The target is a polyketide cyclase from Branchiibius, and the binder is an antibody Fv.

Target sequence: MRRQVAVRGDAPLEVAWHRYVDLDAWPDWSPQIRGVLCDQRTLAPGLRGTVQGLLGVGVPFEVLSVDTAARQWVWRASLLGSAVEMTHLLRTDGDQTVATLIAEGPAIVVLPYLPLATVALGRLTRA

Starting design, heavy-chain then light-chain variable domain, each numbered sequentially from its own first residue: VH: EVQLQQSGAELVRPGASVKLSCTTSGFGSTIPIIHWVKQRPEQGLEWIGRLNLLSGKTKYDPKFQGKATITVDTSSNTAYLHLSSLTSEDTAVYYCDGPTVRGNMQYWGPGTSVTVSS VL: DIVMTQSPSSLTVTTGEKVTMTCKSSQSLTDPYIGLNFLTWYQQKPGQSPKLLIYWGSTRASGVPDRFTGSGSGTDFTLSISGVQAEDLAVYYCQNNIEYPRTFGAGTKLELK

A model of the two together, with the target as the first chain:
């Protein structure tokens, strides 16, 4: 299953991008994330670690690509034994920043994730 | 390309303060995190703290709180390490380093020598 | 804070020998979900800045010769150099990369005779 959500906000594009790039900042804008286990805290291709989620849930991940010029990055996370691939894009639209997430994986994982992702992207793009 | 440049050697008196700089030519969207590391003469490496170059947010080793303050000037792509109330134990080389990129070398600056002498 | 203990403090060897040094941490550096070890090894040659050698406990950084081998898990880690060469004269540091502060070991100095 492949689904897309997009959220608009007033944060400058560079501010939103740096919220993605700084893994120590993820709990500040993503309410389902309590922390990240990872040896480096700057987003980079090939990075592997574990997202520490709600209720003590650990979510293994791998970063597949980071394209700074395109403001795009892709990662794979494993939830309930199923892989979900997520593509993140940022663009400007007038004075606003648009954050797009494309999620691909089993429907039982993707569909419940979309509302949570929409909330997180709202906080990512908030000024 | 990302390069880290550090300010020149400092000779200072006890009790003084010093401000060391670390400038990146690729500063911005590619390397937002800078770390500072201390190395006393003929001794090991000590992690001081890190800085997000856009937000100015920092984290420190507790033993450096009160001694070291890390700041940023985004207009000049420069991170600063402020050292206060200098003693002979602050005589060291201070490195800045950028994030490790998988498969690539970590970006370390050349180091700044600080000598505290009465 | 995680305490990192390296041993020995120094080694003197001849070229071609195998050397082994250890790094012990006061807490596990293993991610319990993926099994990766967030332990980093650095090489610092005389008069130079540190250089990344090994990450994830056992993965060589780009350009690092095959003679360097990192191993171990949990709290016990080893760096081995098979067939030491003159250019390997350096101090070797381990670093905890699982939590803040990112503490270093005291280093193992490799000297060639």
């Amino acid at each position: 299953m492949r689904r897309q959500v997009a959220v608009r906000g007033d944060a400058p594009l560079e501010v939103a991008w740096h919220r993605y790039v700084d893994l120590d900042a993820w709990p500040d804008w993503s309410p389902q994330i309590r922390g990240v286990l990872c040896d480096q805290r700057t987003l980079a291709p090939g990075l592997r670690g574990t997202v520490q989620g709600l209720l003590g849930v650990g979510v293994p991940f791998e970063v597949l690509s980071v394209d700074t010029a395109a403001r795009q990055w892709v990662w794979r996370a494993s939830l309930l034994g199923s892989a979900v691939e997520m593509t993140h894009l940022l663009r400007t639209d007038g004075d606003q920043t648009v954050a797009t997430l494309i999620a691909e994986g089993p429907a039982i994982v993707v569909l419940p994730y979309l509302p949570l992702a929409t909330v997180a992207l709202g906080r990512l793009t908030r000024a | 390309e990302v390069q880290l440049q550090q300010s020149g050697a400092e000779l200072v008196r006890p009790g003084a303060s010093v401000k060391l700089s670390c400038t990146t030519s690729g500063f911005g969207s590619t390397i937002p995190i800078i770390h500072w590391v201390k190395q006393r003469p003929e001794q090991g490496l000590e992690w001081i703290g890190r800085l997000n170059l856009l937000s100015g947010k920092t984290k420190y080793d507790p033993k450096f709180q009160g001694k070291a303050t890390i700041t940023v000037d985004t207009s000049s792509n420069t991170a600063y390490l402020h050292l206060s109330s200098l003693t002979s134990e602050d005589t060291a080389v201070y490195y800045c380093d950028g994030p490790t990129v998988r498969g690539n070398m970590q970006y370390w600056g050349p180091g700044t020598s600080v000598t505290v002498s009465s | 804070d995680i305490v990192m203990t390296q041993s020995p403090s120094s080694l003197t060897v001849t070229t071609g020998e195998k050397v082994t040094m250890t790094c012990k941490s006061s807490q596990s550096l293993t991610d319990p979900y993926i099994g990766l070890n967030f332990l980093t090894w650095y090489q610092q040659k005389p008069g130079q800045s540190p250089k990344l050698l090994i990450y994830w406990g056992s993965t060589r950084a780009s350009g690092v010769p095959d003679r360097f081998t990192g191993s171990g898990s949990g709290t016990d880690f080893t760096l081995s150099i098979s067939g030491v060469q003159a250019e390997d004269l350096a101090v070797y540091y381990c670093q905890n990369n699982i939590e803040y502060p990112r503490t270093f070991g005291a280093g193992t100095k490799l000297e060639l005779k």

Structures and outcomes alike are computed here, not measured: each effect comes from how a structure prediction model scores the interface.

The first round pairs two heavy-chain substitutions, Ser29→Pro/Thr100→Ser. The pair is strongly disfavored by the calculation, and the starting design remains the current lead. Ser29, in the first CDR loop, only grazes the target's Thr68, while Thr100, in the third, makes a hydrogen bond through its own backbone to the target's Gln40. With both changed, the model no longer settles on a binding position it trusts, so the new contacts cannot be read. Proline is more rigid than serine and may disturb its loop, but the pair does not show which change matters.

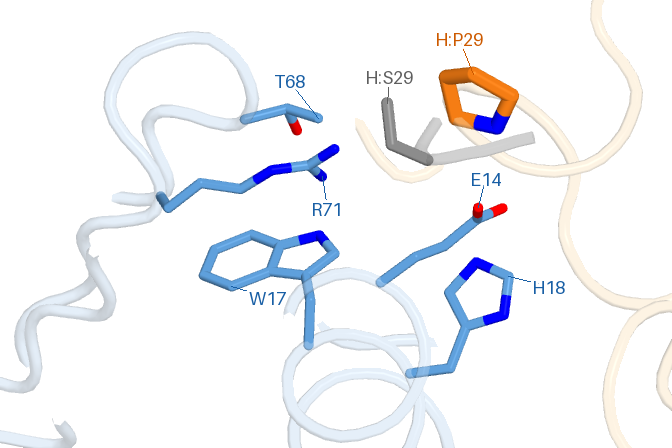
Heavy-chain Ser29→Pro beside the target's Glu14, Trp17, His18, Thr68 and Arg71, with the old side chain in gray, the new one in orange and the target's residues in blue. In every panel, a dashed line is a polar contact in that particular model; the discussion ignores those that don't recur across predictions.

The second round turns to the third light-chain CDR with Asn97→Asp/Tyr100→Glu. Predicted affinity falls a long way, and the current lead stays unchanged. In that lead, Asn97 rests against the target's Asp39, and Tyr100 both contacts and hydrogen-bonds to Asp24. The model finds no dependable placement for the variant. Charge offers a likely reason: both substitutions bring a negative side chain to a spot where the target already presents one, and like charges repel.

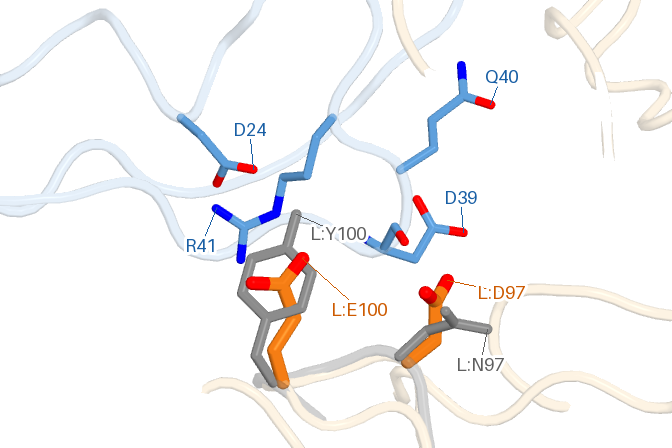
Light-chain Tyr100→Glu and Asn97→Asp, laid onto the earlier design's pose, with the target's Asp24, Asp39, Gln40 and Arg41.

Next come heavy-chain Asn52→Arg/Pro99→Lys, in the second and third CDR loops. This is a much poorer predicted binder than the current lead, which is kept. Asn52 hydrogen-bonds to the target's Asp22, and Pro99 lightly touches Gln40 and Thr42. On charge alone, an arginine near Asp22 looks attractive, yet the predicted complex loses its definition. Perhaps the far larger arginine does not fit where asparagine did, though Lys99 could equally be at fault.

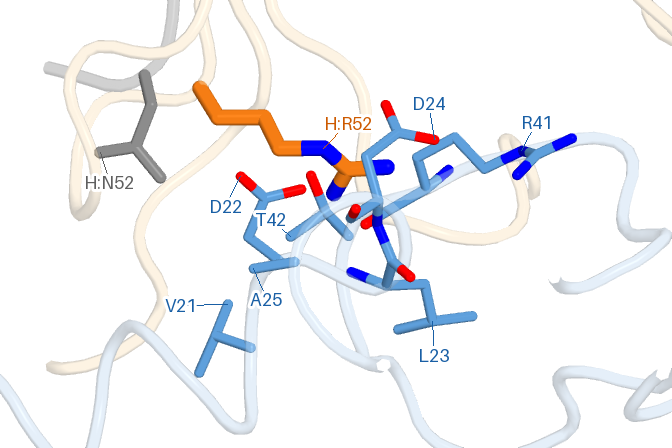
Heavy-chain Asn52→Arg, laid onto the earlier design's pose, with the target's Val21, Asp22, Leu23, Asp24, Ala25, Arg41 and Thr42.

The fourth round joins heavy-chain Leu54→Pro, in the second CDR, to light-chain Tyr33→Phe, in the first. A large predicted loss follows, and neither substitution is carried forward. Leu54 sits against the target's Val15 and His18. Tyr33 lies against Thr50 and Gly58, and its side chain hydrogen-bonds to the backbone of Gly56. Phenylalanine keeps the ring but has no hydroxyl, so that bond cannot form; proline offers a smaller, stiffer side chain than leucine. Either could contribute, and with no trustworthy pose the two cannot be separated.

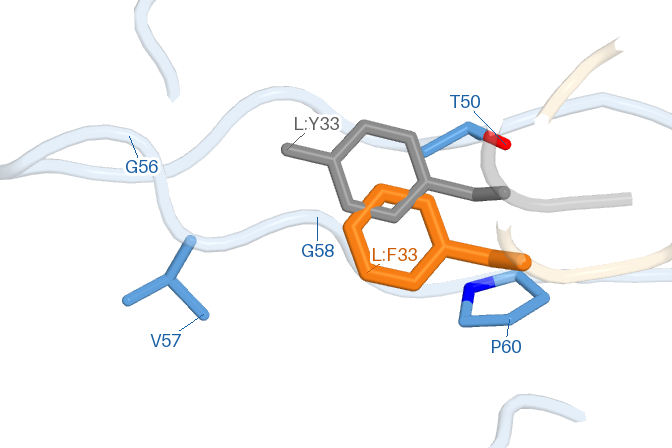
Light-chain Tyr33→Phe with the target's Thr50, Gly56, Val57, Gly58 and Pro60.

Light-chain Asp31→Tyr/Asn97→Met make up the following round, in the first and third CDR loops. The pair is expected to be a far weaker binder, so the current lead stands. Asp31 contacts the target's Leu37 and hydrogen-bonds to Thr50; Asn97 again lies on Asp39. The model cannot place the variant with any assurance. Tyrosine is much bulkier than aspartate and methionine is less polar than asparagine, so a poor fit at either site is plausible.

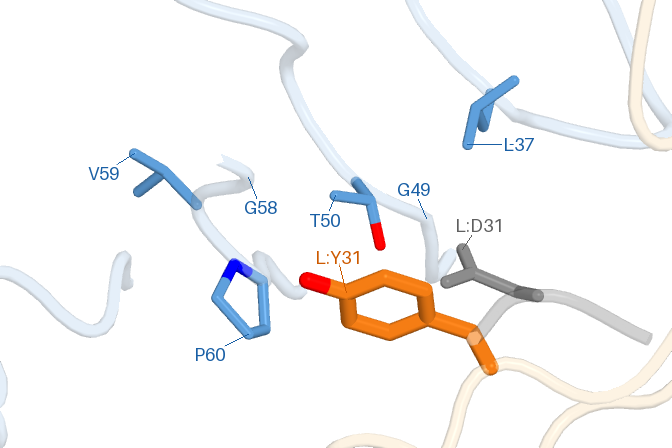
Light-chain Asp31→Tyr with the target's Leu37, Gly49, Thr50, Gly58, Val59 and Pro60.

Round six combines heavy-chain Asn52→Gly with light-chain Tyr100→Phe. Predicted affinity is essentially unchanged, and the current lead keeps its Asn52 and Tyr100. Gly52 has no side chain to bond with and merely skims the target's Asp22, but the neighboring heavy-chain Ser55 now contacts and hydrogen-bonds to that same aspartate, and heavy-chain Lys57 now also lies against Asp24. Phe100 still rests on Asp24 without the hydrogen bond. Elsewhere, light-chain Tyr33 loses its bond to the backbone of Gly56 and light-chain Trp56 leaves Arg48. The new contacts may offset the lost ones.

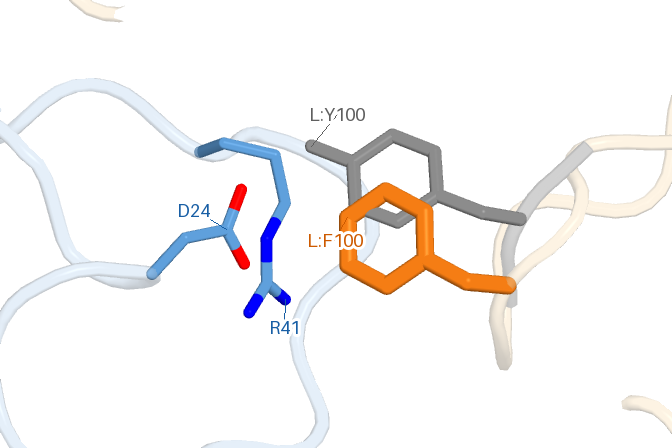
Light-chain Tyr100→Phe with the target's Asp24 and Arg41.

Heavy-chain Gly28→Gln/Arg50→Met are tested together next, in the first and second CDR loops. The calculation disfavors them heavily, and the current lead is retained. Gly28 has no steady contact with the target, whereas Arg50 forms salt bridges with both Asp22 and Asp24. Methionine carries no charge and cannot replace those salt bridges, which is a reasonable explanation for the collapse of the predicted pose, although Gln28 was never tested apart from it.

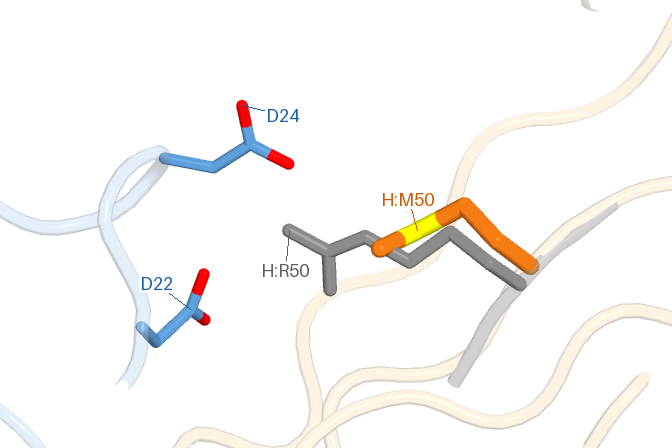
Heavy-chain Arg50→Met, laid onto the earlier design's pose, with the target's Asp22 and Asp24.

In round eight the heavy-chain pair is Ile34→Val/Leu54→Met. It is a better predicted binder, by a clear margin, and becomes the current lead with both substitutions carried forward. Residue 34, in the first CDR, has no steady target contact before or after. At position 54, in the second, leucine touches the target's Val15 and His18, while methionine keeps only His18. The listed contacts therefore do not account for the gain. What can be said is that both changes are mild and preserve a nonpolar side chain.

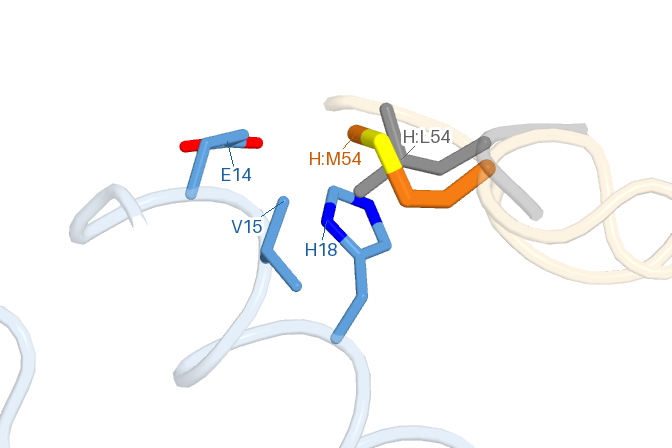
Heavy-chain Leu54→Met with the target's Glu14, Val15 and His18.

To this new lead, round nine adds light-chain Leu36→Gln/Arg102→Glu, in the first and third CDR loops. The result is a steep predicted loss, and both substitutions are dropped. Leu36 packs against the target's Arg48, and Arg102 sits near Arg41, a pairing of like charges. Glu102 should suit Arg41 better on charge alone, yet the model loses confidence in the complex. The polar glutamine in place of leucine may be the costly part, but the contacts do not settle it.

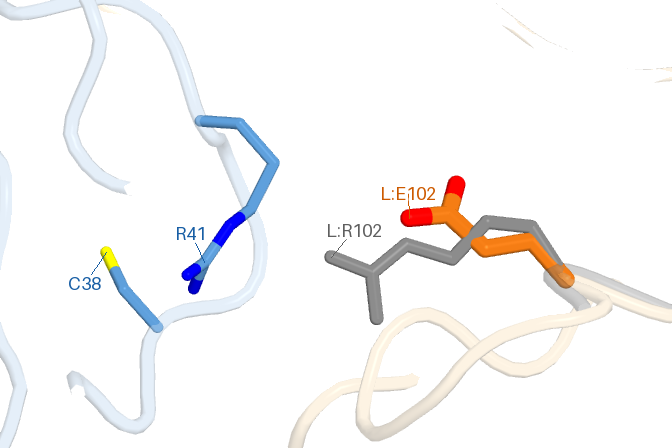
Light-chain Arg102→Glu, laid onto the earlier design's pose, with the target's Cys38 and Arg41.

Light-chain Phe38→Leu/Tyr100→His come next, again spanning the first and third CDR loops. Together they are expected to bind far more weakly, and the current lead does not change. Phe38 covers the target's Leu37, Cys38 and Asp39; Tyr100 contacts and hydrogen-bonds to Asp24. No reliable arrangement emerges for the variant. Leucine is smaller than phenylalanine and lacks its aromatic ring, so it may cover that patch less well, though His100 shares the uncertainty.

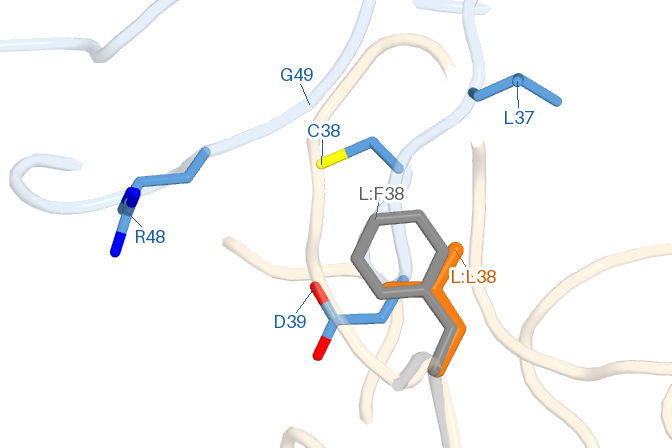
Light-chain Phe38→Leu, laid onto the earlier design's pose, with the target's Leu37, Cys38, Asp39, Arg48 and Gly49.

The eleventh round places two substitutions in the first light-chain CDR, Tyr33→Trp/Phe38→Thr. Predicted affinity drops sharply, and the current lead holds. Tyr33 here lies against the target's Thr50 and Gly58, and Phe38 against Leu37, Cys38 and Asp39. The variant's pose is too uncertain to interpret. Tryptophan is larger than tyrosine, and threonine is smaller and more polar than phenylalanine, so crowding at one site and lost coverage at the other are both possible.

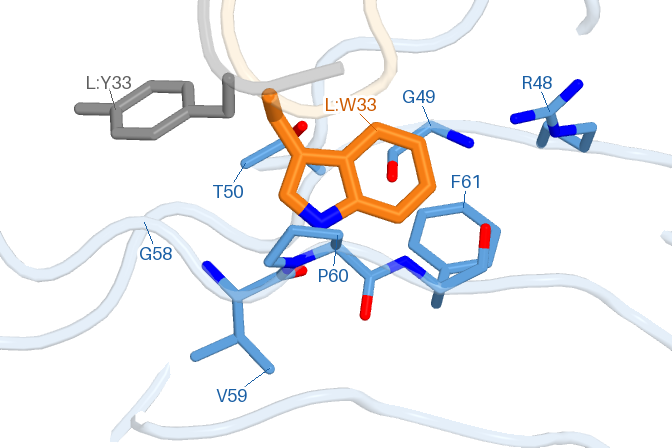
Light-chain Tyr33→Trp, laid onto the earlier design's pose, with the target's Arg48, Gly49, Thr50, Gly58, Val59, Pro60 and Phe61.

Round twelve moves to the third heavy-chain CDR with Asn104→Ala/Gln106→Phe. This, too, is strongly disfavored by the calculation, and the current lead is left as it was. Neither original residue makes a steady contact with the target, so the interface itself does not explain the result. Exchanging polar side chains for nonpolar ones, one of them large and aromatic, might alter the loop's own shape, but that remains a guess.

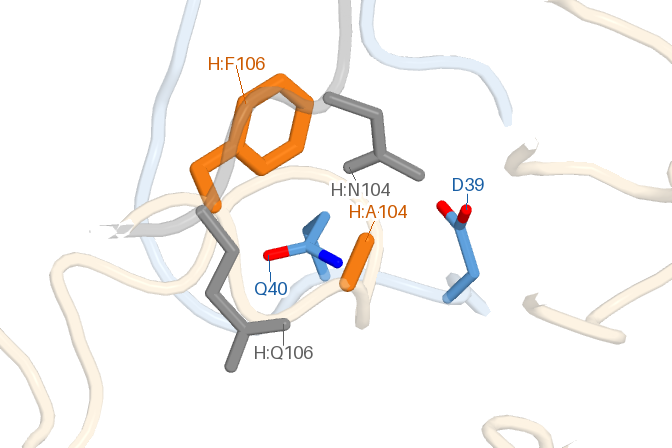
Heavy-chain Asn104→Ala and Gln106→Phe, laid onto the earlier design's pose, with the target's Asp39 and Gln40.

Round thirteen brings heavy-chain Asn52→Gly back, now beside light-chain Asn97→Arg. The predicted gain is large, and the pair joins the current lead. Asn97 only rested on the target's Asp39; Arg97 stays against it and adds a side-chain hydrogen bond to its backbone. Gly52 gives up the bond to Asp22, while heavy-chain Ser55 picks one up and heavy-chain Ile33 now reaches Arg41. A positive side chain plausibly suits the acidic Asp39. Since Asn52→Gly made no clear difference alongside another partner earlier, Arg97 may matter more, but no round tests it alone.

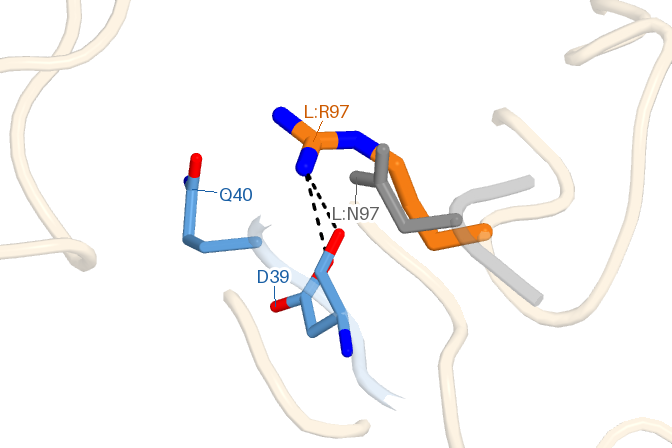
Light-chain Asn97→Arg with the target's Asp39 and Gln40.

Light-chain Arg97→Tyr/Tyr100→Arg then alter two positions in the third CDR. They make a far poorer predicted binder, and the current lead keeps Arg97 and Tyr100. Arg97 hydrogen-bonds to the backbone of the target's Asp39, and Tyr100 hydrogen-bonds to Asp24. The model offers no credible pose for the variant. Tyr97 lacks the positive charge beside Asp39, a likely cost; Arg100 might seem suited to Asp24, yet its presence does not rescue the pair.

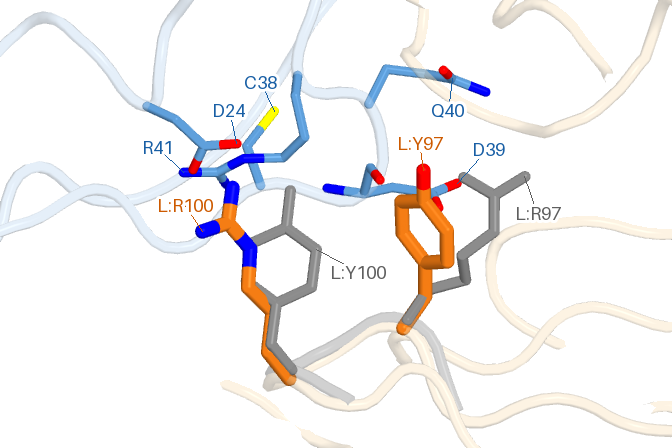
Light-chain Tyr100→Arg and Arg97→Tyr, laid onto the earlier design's pose, with the target's Asp24, Cys38, Asp39, Gln40 and Arg41.

The overall best is thus the lead set in round thirteen, a far stronger predicted binder than the starting design. It carries heavy-chain Ile34→Val, Asn52→Gly and Leu54→Met, and light-chain Asn97→Arg.

Final design, heavy-chain then light-chain variable domain: VH: EVQLQQSGAELVRPGASVKLSCTTSGFGSTIPIVHWVKQRPEQGLEWIGRLGLMSGKTKYDPKFQGKATITVDTSSNTAYLHLSSLTSEDTAVYYCDGPTVRGNMQYWGPGTSVTVSS VL: DIVMTQSPSSLTVTTGEKVTMTCKSSQSLTDPYIGLNFLTWYQQKPGQSPKLLIYWGSTRASGVPDRFTGSGSGTDFTLSISGVQAEDLAVYYCQNRIEYPRTFGAGTKLELK

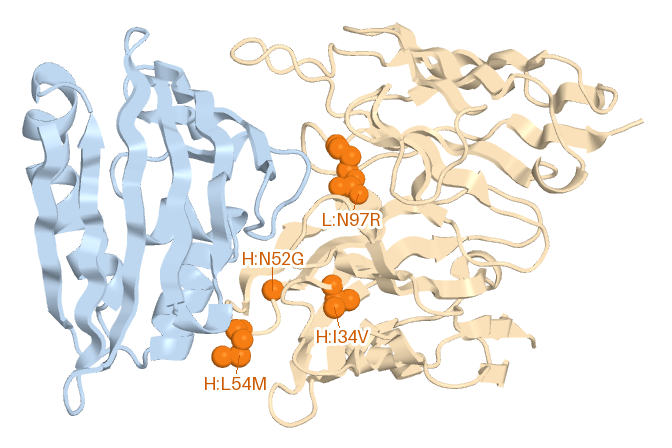
The whole final complex, with the target in pale blue, the binder in pale orange and the side chains that differ from the start as orange spheres.

Taken together, the predictions favor a binder that answers this target's acidic surface with positive charge. Heavy-chain Arg50 faces Asp22 and Asp24, heavy-chain Lys57 faces Asp28, and light-chain Arg97 meets Asp39. Losing the charge at 50 goes with a large predicted loss, as does placing acids at light-chain 97 and 100. Positive charge is not a universal remedy, however: arginine at heavy-chain 52 or light-chain 100 appears only in pairs that fail in the calculation. Position 52 seems to tolerate glycine, with Ser55 taking over the contact to Asp22.

Heavy-chain 54 wants a flexible nonpolar side chain near His18; methionine appears in a favored pair, proline in a disfavored one. On the light chain, an aromatic residue at 38 looks valuable over Leu37, Cys38 and Asp39, since both pairs that remove it do badly. Tyrosine is the safest choice at 33, and at 100 tyrosine or perhaps phenylalanine, while the predictions give reason to avoid glutamate, histidine and arginine at 100. Leu36 against Arg48 and Asp31 beside Thr50 are also best left alone, as is the third heavy-chain loop, even where it does not touch the target. Because every round changes two residues at once, these are leanings for single positions, not proofs.